# Mutating a helical minibinder against a Haloarcula DUF7344 protein

The target was a DUF7344 domain-containing protein from the archaeon Haloarcula, possibly just one domain of it. Its binding site was mostly helical and drew on two separate stretches of the chain, mixing hydrophobic side chains with glutamates and glutamines.

Target sequence: MTDTTPTQEAIYGFEIFRHETRIRIVEELSSDDVPVDCATLADELPEEPSISTQSASSQEQALHHLHLPVLDKTDVITYDADALQITMFDPDRLATLIEVTQNLLQSLETGSRSDSPHNSR

The starting binder, three helices in 79 residues: SSRRELMRILKEALRILRKLFREQPELYRLIRRIFKAMAEGDERAARRLRRELRGYRRPMRRFLRDFEDTYREFRRYLQ

A model of the two together, with the target as the first chain:
Amino acid sequence: MTDTTPTQEAIYGFEIFRHETRIRIVEELSSDDVPVDCATLADELPEEPSISTQSASSQEQALHHLHLPVLDKTDVITYDADALQITMFDPDRLATLIEVTQNLLQSLETGSRSDSPHNSR
Amino acid sequence: SSRRELMRILKEALRILRKLFREQPELYRLIRRIFKAMAEGDERAARRLRRELRGYRRPMRRFLRDFEDTYREFRRYLQ
Repeated sequence: MTDTTPTQEAIYGFEIFRHETRIRIVEELSSDDVPVDCATLADELPEEPSISTQSASSQEQALHHLHLPVLDKTDVITYDADALQITMFDPDRLATLIEVTQNLLQSLETGSRSDSPHNSR
Repeated sequence: SSRRELMRILKEALRILRKLFREQPELYRLIRRIFKAMAEGDERAARRLRRELRGYRRPMRRFLRDFEDTYREFRRYLQ
């Protein structure tokens, strides 16, 4: 069930793909069984590269307040913020978001071609 | 085994997408601004912002080339 346009679907995909932590979350969930606690997931993730003061507690807070709510909004996961648990991971939904994102990037690249001297094959 | 095949395809796709956005961190912001302008009906702003995409043509084309086999696997899986 989707009530969004394909362009909005691609924006949901970009929200995931633009942030390394969100990509790492979905990669980790592809290996885990749900349900999984937010704290357990935070322990499974490495620290973000450019943040030298970040701790496991900081990572858990970032997951709870920022990353998991964003992923929940895309319907790739279901996050129960009261129970602090990811209760569902939908890899078919993730695959769809990747496809629409690629289609959008293809369309944008094609639209940017018009006066290019370059001929790539 | 179908789930396993999907997970393999997803990991490869995520690897390629991660590389694109790690190497071009401003690309996401530009695309988001274009869609905001389109959603608001501001075609003049959208055209101006789309011209900025010309600086990203090579990274985007490289991504599309690298992603071509994975995209075919996704399309086959989703049909």

Nothing was measured in a lab: all structures were predicted, and each effect was judged by a computed interface score. Each mutant was made from and compared with the current lead, the best design up to that point. Mutated residues always belong to the binder.

## Phe67→Gln

Phe67, on helix 3, lay against the target's Ile98 and Gln102. With glutamine there, the design ranked about the same, and the start remained the current lead. Gln67 gave up Ile98 but hydrogen-bonded to Gln102, so a polar contact may have made up for a hydrophobic one.

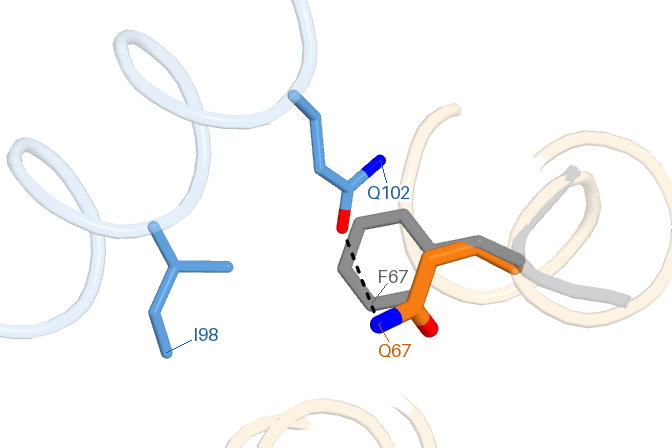
Phe67→Gln beside target Ile98 and Gln102, with the old side chain gray, the new one orange and target residues blue. Dashes in these pictures mark polar contacts in a single prediction; the description keeps to bonds found in a majority of the models.

## Phe67→Val

The same ring, touching target Ile98 and Gln102, was next replaced by valine. This mutant came out behind in the prediction and was dropped. Val67 only grazed Gln102. Valine was probably too short to fill the space and, unlike glutamine, had no side-chain hydrogen bond to offer instead.

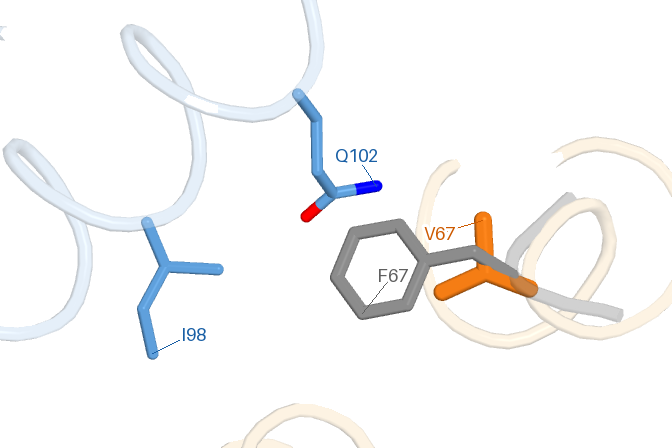
Phe67→Val with target Ile98 and Gln102.

## Leu14→Lys

On helix 1, Leu14 sat among the target's Phe17, Ile23, Val26 and Ile98. Lysine ranked worse and was not kept. It retained Ile23 and formed a salt bridge with target Glu20 but left the rest of the patch, while binder Met7 and Leu10 lost target Pro91. A charged group likely suited this hydrophobic surface poorly.

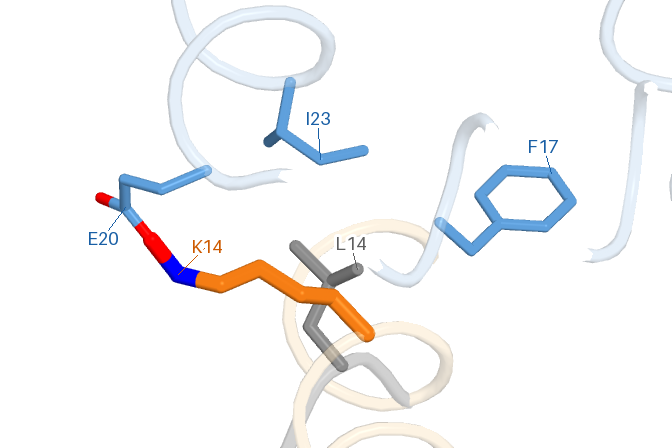
Leu14→Lys near target Phe17, Glu20 and Ile23, with the old binder laid onto the new pose.

## Phe21→Arg

Farther along helix 1, Phe21 touched the target's Phe14 and Phe17. Arginine made no real difference to the ranking, so the current lead stood. Arg21 found no stable partner on the target, which suggests that the ring's contacts had been dispensable.

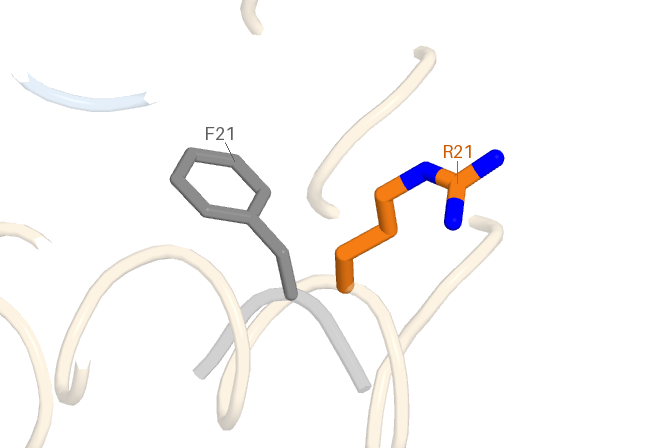
Phe21→Arg with the old binder laid onto the new pose and no target residue near enough to draw.

## Tyr28→Phe

Tyr28, on helix 2, rested on target Phe14 and Arg18 and hydrogen-bonded to the latter. The phenylalanine mutant came out level and was set aside. It kept both neighbors without the hydrogen bond, so the hydroxyl apparently added little.

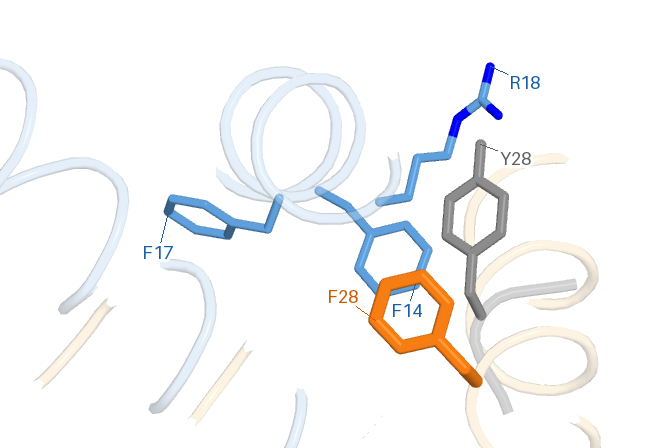
Tyr28→Phe near target Phe14, Phe17 and Arg18, with the old binder laid onto the new pose.

## Met60→Lys

Met60, on helix 3, leaned against the target's Glu109. Lysine brought a large predicted loss and was discarded. The mutant could not be placed on the target with confidence, so there were no reliable contacts to explain the result. Putting a positive charge beside a glutamate does not guarantee a useful salt bridge.

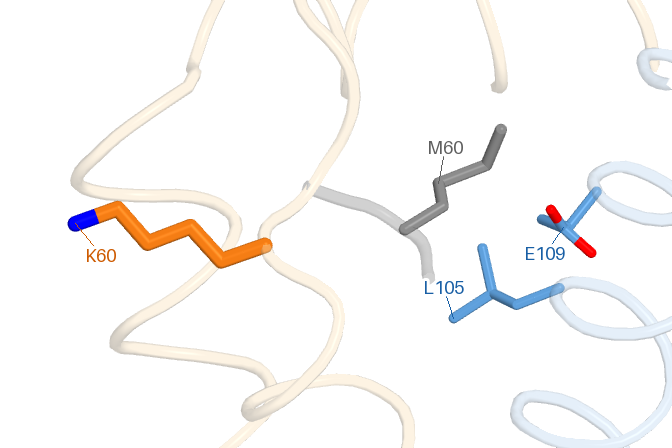
Met60→Lys near target Leu105 and Glu109, with the mutant laid onto the earlier design's pose.

## Leu17→Tyr

Leu17, on helix 1, contacted the target's Phe17 and Ile98. The tyrosine mutant ranked far better and became the current lead. Tyr17 kept Phe17, reached target Thr101 and hydrogen-bonded to target Gln102. A ring tipped with a hydroxyl plausibly suited this spot, where hydrophobic surface met polar side chains. Nearby, binder Tyr28 gained contact with target Phe17, while binder Phe21 lost both its phenylalanine partners.

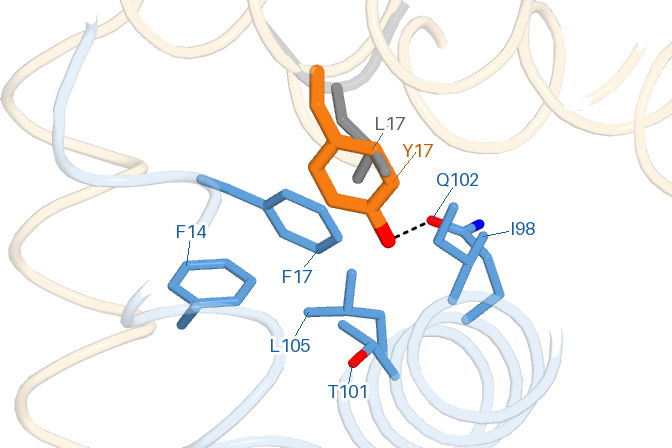
Leu17→Tyr among target Phe17, Ile98, Thr101 and Gln102.

## Leu14→Phe

In the new lead, binder Leu14 touched target Phe17 and Val26. Phenylalanine gave neither a predicted gain nor a loss and was not adopted. Its ring met target Phe17, Ile23 and Leu94. Taken with the lysine result, this suggests that hydrophobic character mattered more here than exact shape.

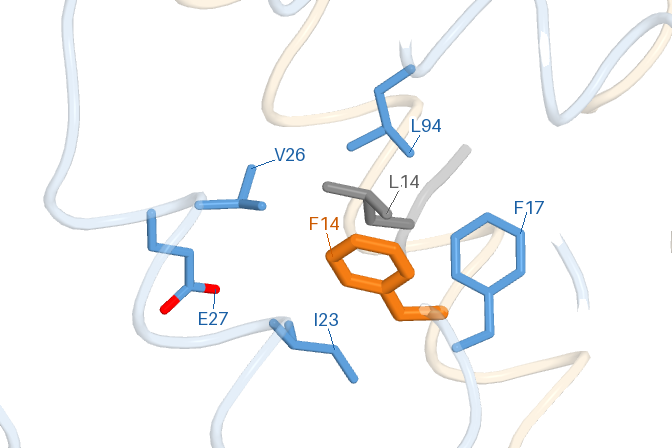
Leu14→Phe among target Phe17, Ile23, Val26 and Leu94.

## Phe67→Trp

Phe67 still lay against target Ile98 and Gln102. With tryptophan in its place, the design was expected to be a much weaker binder and was rejected. Trp67 touched the same residues, but binder Tyr17 lost its hydrogen bond to Gln102. The larger ring may have crowded that neighbor, so position 67 seemed to need more reach than valine and less bulk than tryptophan.

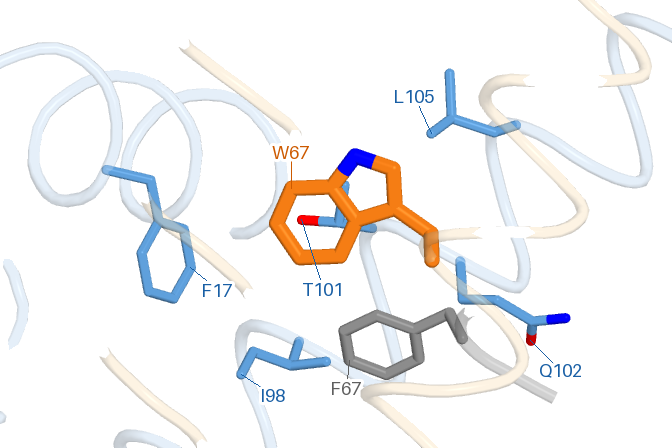
Phe67→Trp with target Phe17, Ile98, Thr101, Gln102 and Leu105.

## Leu53→Phe

Leu53, on helix 3, met the target's Leu108. The ranking held steady with phenylalanine, and leucine stayed. Phe53 kept Leu108 and added target Ser112, a small polar residue that probably offered a ring little extra hydrophobic surface.

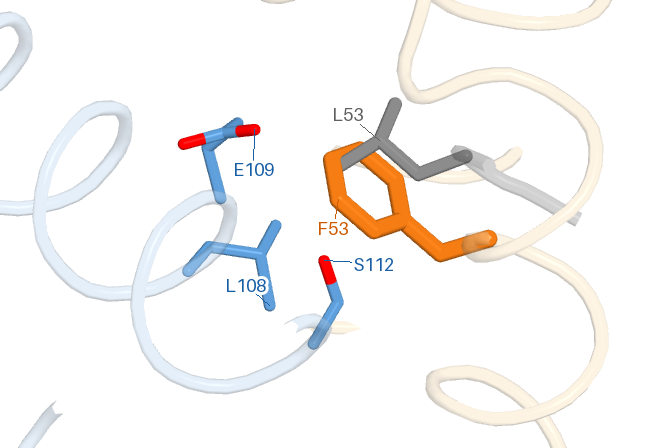
Leu53→Phe beside target Leu108, Glu109 and Ser112.

## Phe74→Leu

Near the end of helix 3, Phe74 covered target Ala95 and Ile98. Leucine came out ahead in the prediction and joined Tyr17 in the current lead. Leu74 held both contacts and added target Glu99. Binder Arg75 also formed a salt bridge with Glu99, and binder Tyr77 a hydrogen bond with target Asp92. The smaller side chain may have let this end of the helix settle closer.

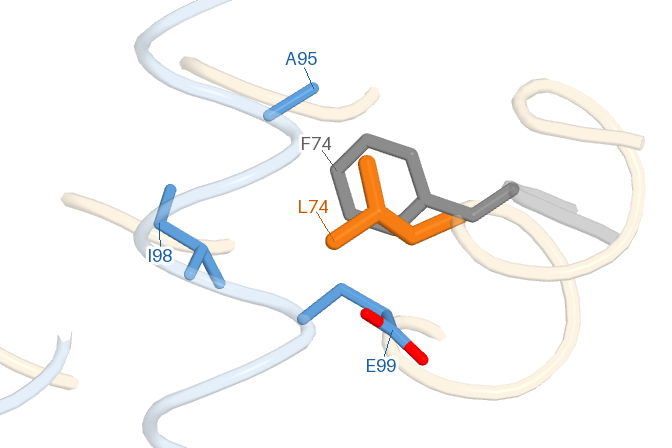
Phe74→Leu against target Ala95, Ile98 and Glu99.

## Arg32→Tyr

Arg32, on helix 2, made a salt bridge with target Glu15 but also touched the like-charged target Arg18. Tyrosine was equivalent by the score and was not carried forward. It lay against target Ile11, Phe14 and Glu15 and hydrogen-bonded to the last. New packing and relief from repulsion may have balanced the lost salt bridge.

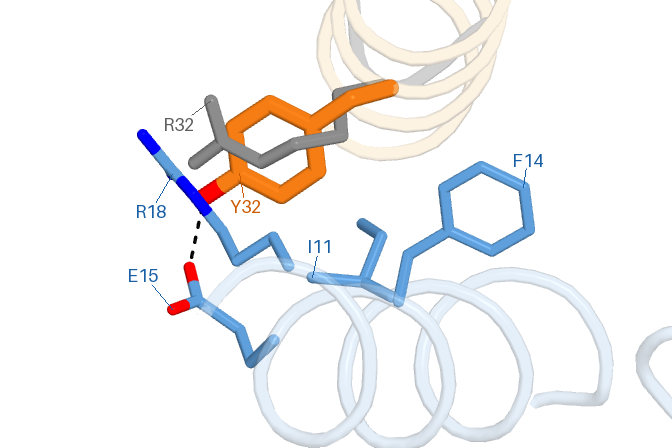
Arg32→Tyr with target Ile11, Phe14, Glu15 and Arg18.

## Arg29→Glu

Arg29, also on helix 2, had no lasting contact with the target. Reversing its charge left the ranking about where it was, and the current lead was unchanged. Glu29 did form a salt bridge with target Arg18, but such pairs often add little when water competes for both charges.

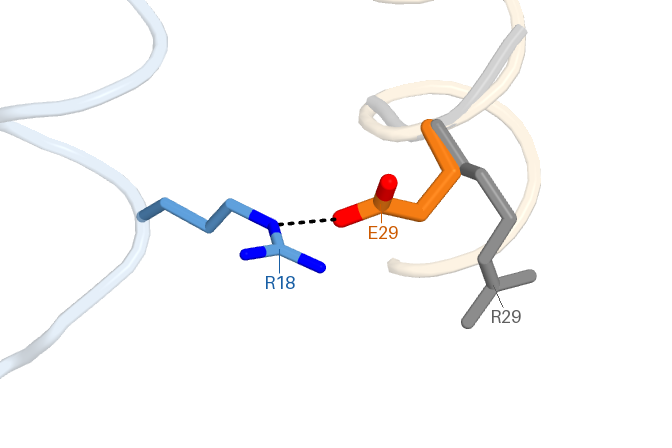
Arg29→Glu beside target Arg18.

## Tyr28→Val

By now Tyr28 touched target Phe14, Phe17 and Arg18 and hydrogen-bonded to the backbone of Phe14 and Arg18. The valine mutant was superior by the score and became the current lead. Val28 touched only Phe14, while binder Phe21 regained target Phe14 and Phe17. Since removing just the hydroxyl had been neutral earlier, removing the ring may have helped by giving neighboring side chains room.

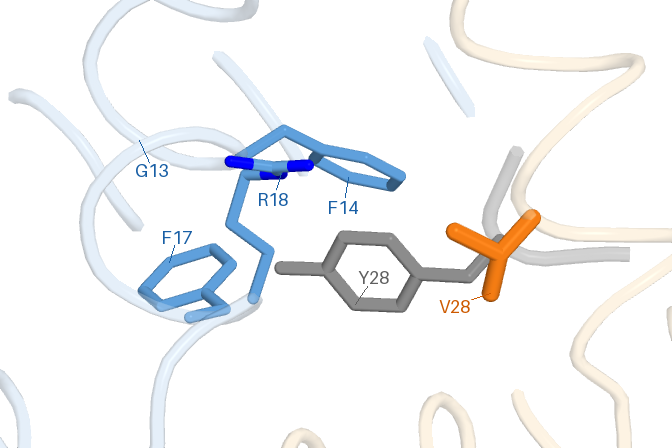
Tyr28→Val with target Gly13, Phe14, Phe17 and Arg18.

## Ala39→Glu

Ala39, on helix 2, only brushed the target's Thr7, Gln8 and Ile11. Glutamate ranked alongside the current lead and was left out. It contacted Gln8 and Ile11 and hydrogen-bonded to target Thr5, additions that were perhaps too peripheral to matter.

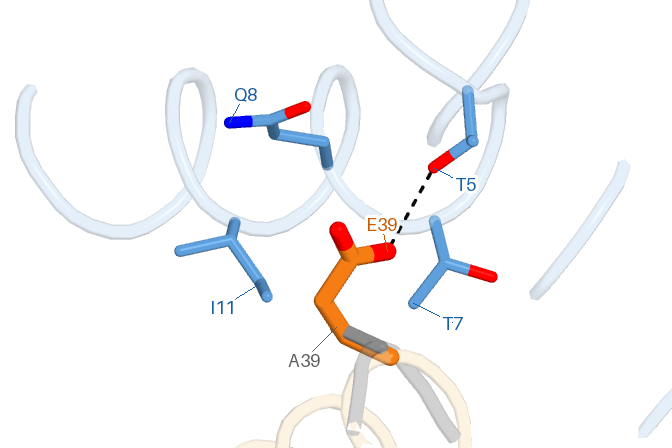
Ala39→Glu near target Thr5, Thr7, Gln8 and Ile11.

## Phe21→Leu

Phe21 now rested on target Phe14, Phe17 and Arg18. The prediction was essentially unchanged by leucine, so phenylalanine stayed. Leu21 lay against target Arg18, His19 and Glu20 instead. As with arginine, the ring seemed dispensable, which cautions against crediting its contacts alone for the predicted gain from Val28.

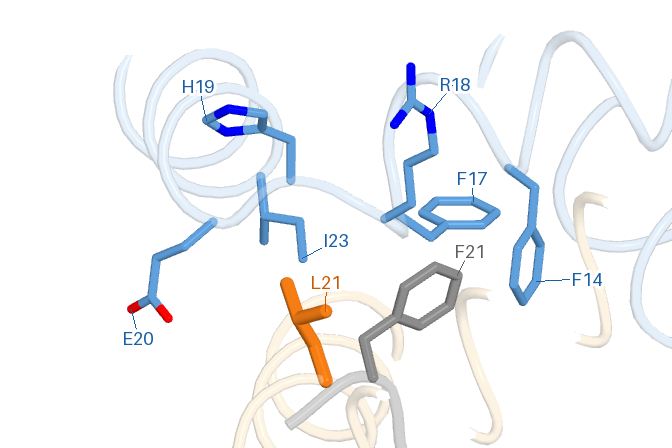
Phe21→Leu among target Phe14, Phe17, Arg18, His19 and Glu20.

## Phe63→Tyr

Phe63, on helix 3, sat against target Gln102 and Leu105. Tyrosine was inferior by the score and was not kept. Tyr63 held both contacts and added a hydrogen bond to Gln102, so its own contacts did not explain the result. Partly burying the hydroxyl may have cost more than the bond repaid. Elsewhere, binder Met7 lost target Phe89, and binder Lys11 lost its hydrogen bond to target Ser30.

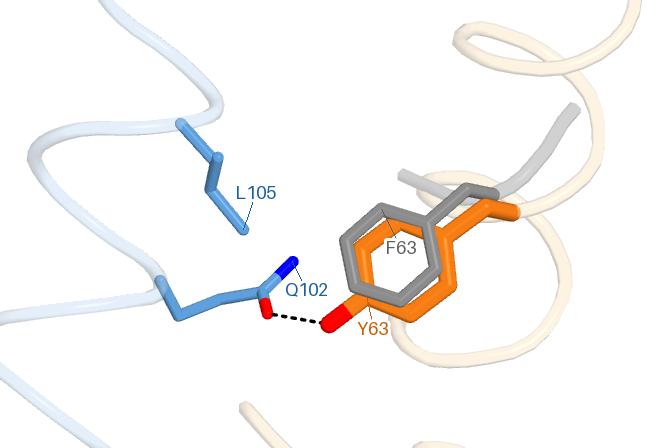
Phe63→Tyr beside target Gln102 and Leu105.

## Met38→Thr

Met38, on helix 2, made only glancing contact with target Thr7, Leu104 and Leu108. Threonine came out about even, leaving the current lead in place. Thr38 touched just Thr7, and the position apparently contributed little either way.

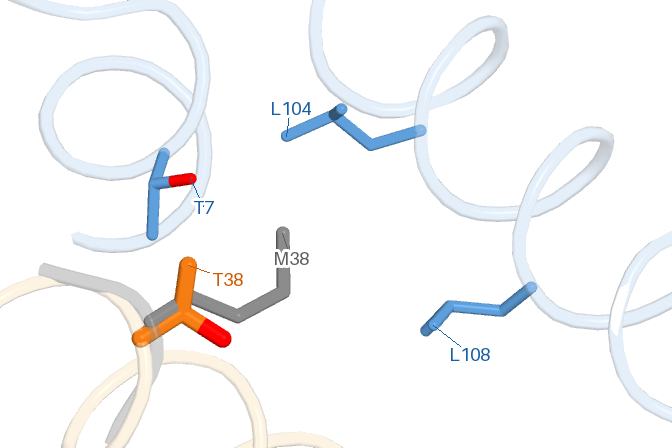
Met38→Thr near target Thr7, Leu104 and Leu108.

## The final design: Leu17→Tyr, Tyr28→Val and Phe74→Leu

The best design of the series carried these three mutations. It ranked far better than the start, and its interface was predicted with confidence.

Final sequence: SSRRELMRILKEALRIYRKLFREQPELVRLIRRIFKAMAEGDERAARRLRRELRGYRRPMRRFLRDFEDTYRELRRYLQ

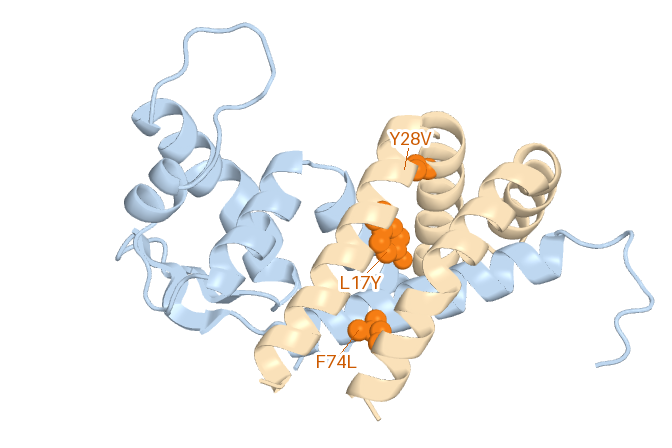
The whole final complex, with the target pale blue, the binder pale orange and the side chains that differ from the start as orange spheres.

## What the predictions favored against this target

The predictions favored a largely hydrophobic binder face over target Phe14, Phe17, Ile98 and Leu105, with a well-placed hydrogen bond to target Gln102. Tyrosine at binder position 17 supplied that bond and gave the largest predicted gain. Around it, position 14 did best with a hydrophobic residue such as leucine or phenylalanine, position 60 with methionine, and position 63 with phenylalanine. Position 67 accepted phenylalanine or glutamine, both of which reached Gln102. At positions 28 and 74, the smaller valine and leucine ranked above aromatic rings.

The substitutions tried at binder positions 21, 29, 32, 38, 39 and 53 changed little, even when they added hydrogen bonds or salt bridges. By these predictions, the choices to avoid were lysine at 14 or 60, an added hydroxyl at 63, and a side chain as short as valine or as bulky as tryptophan at 67.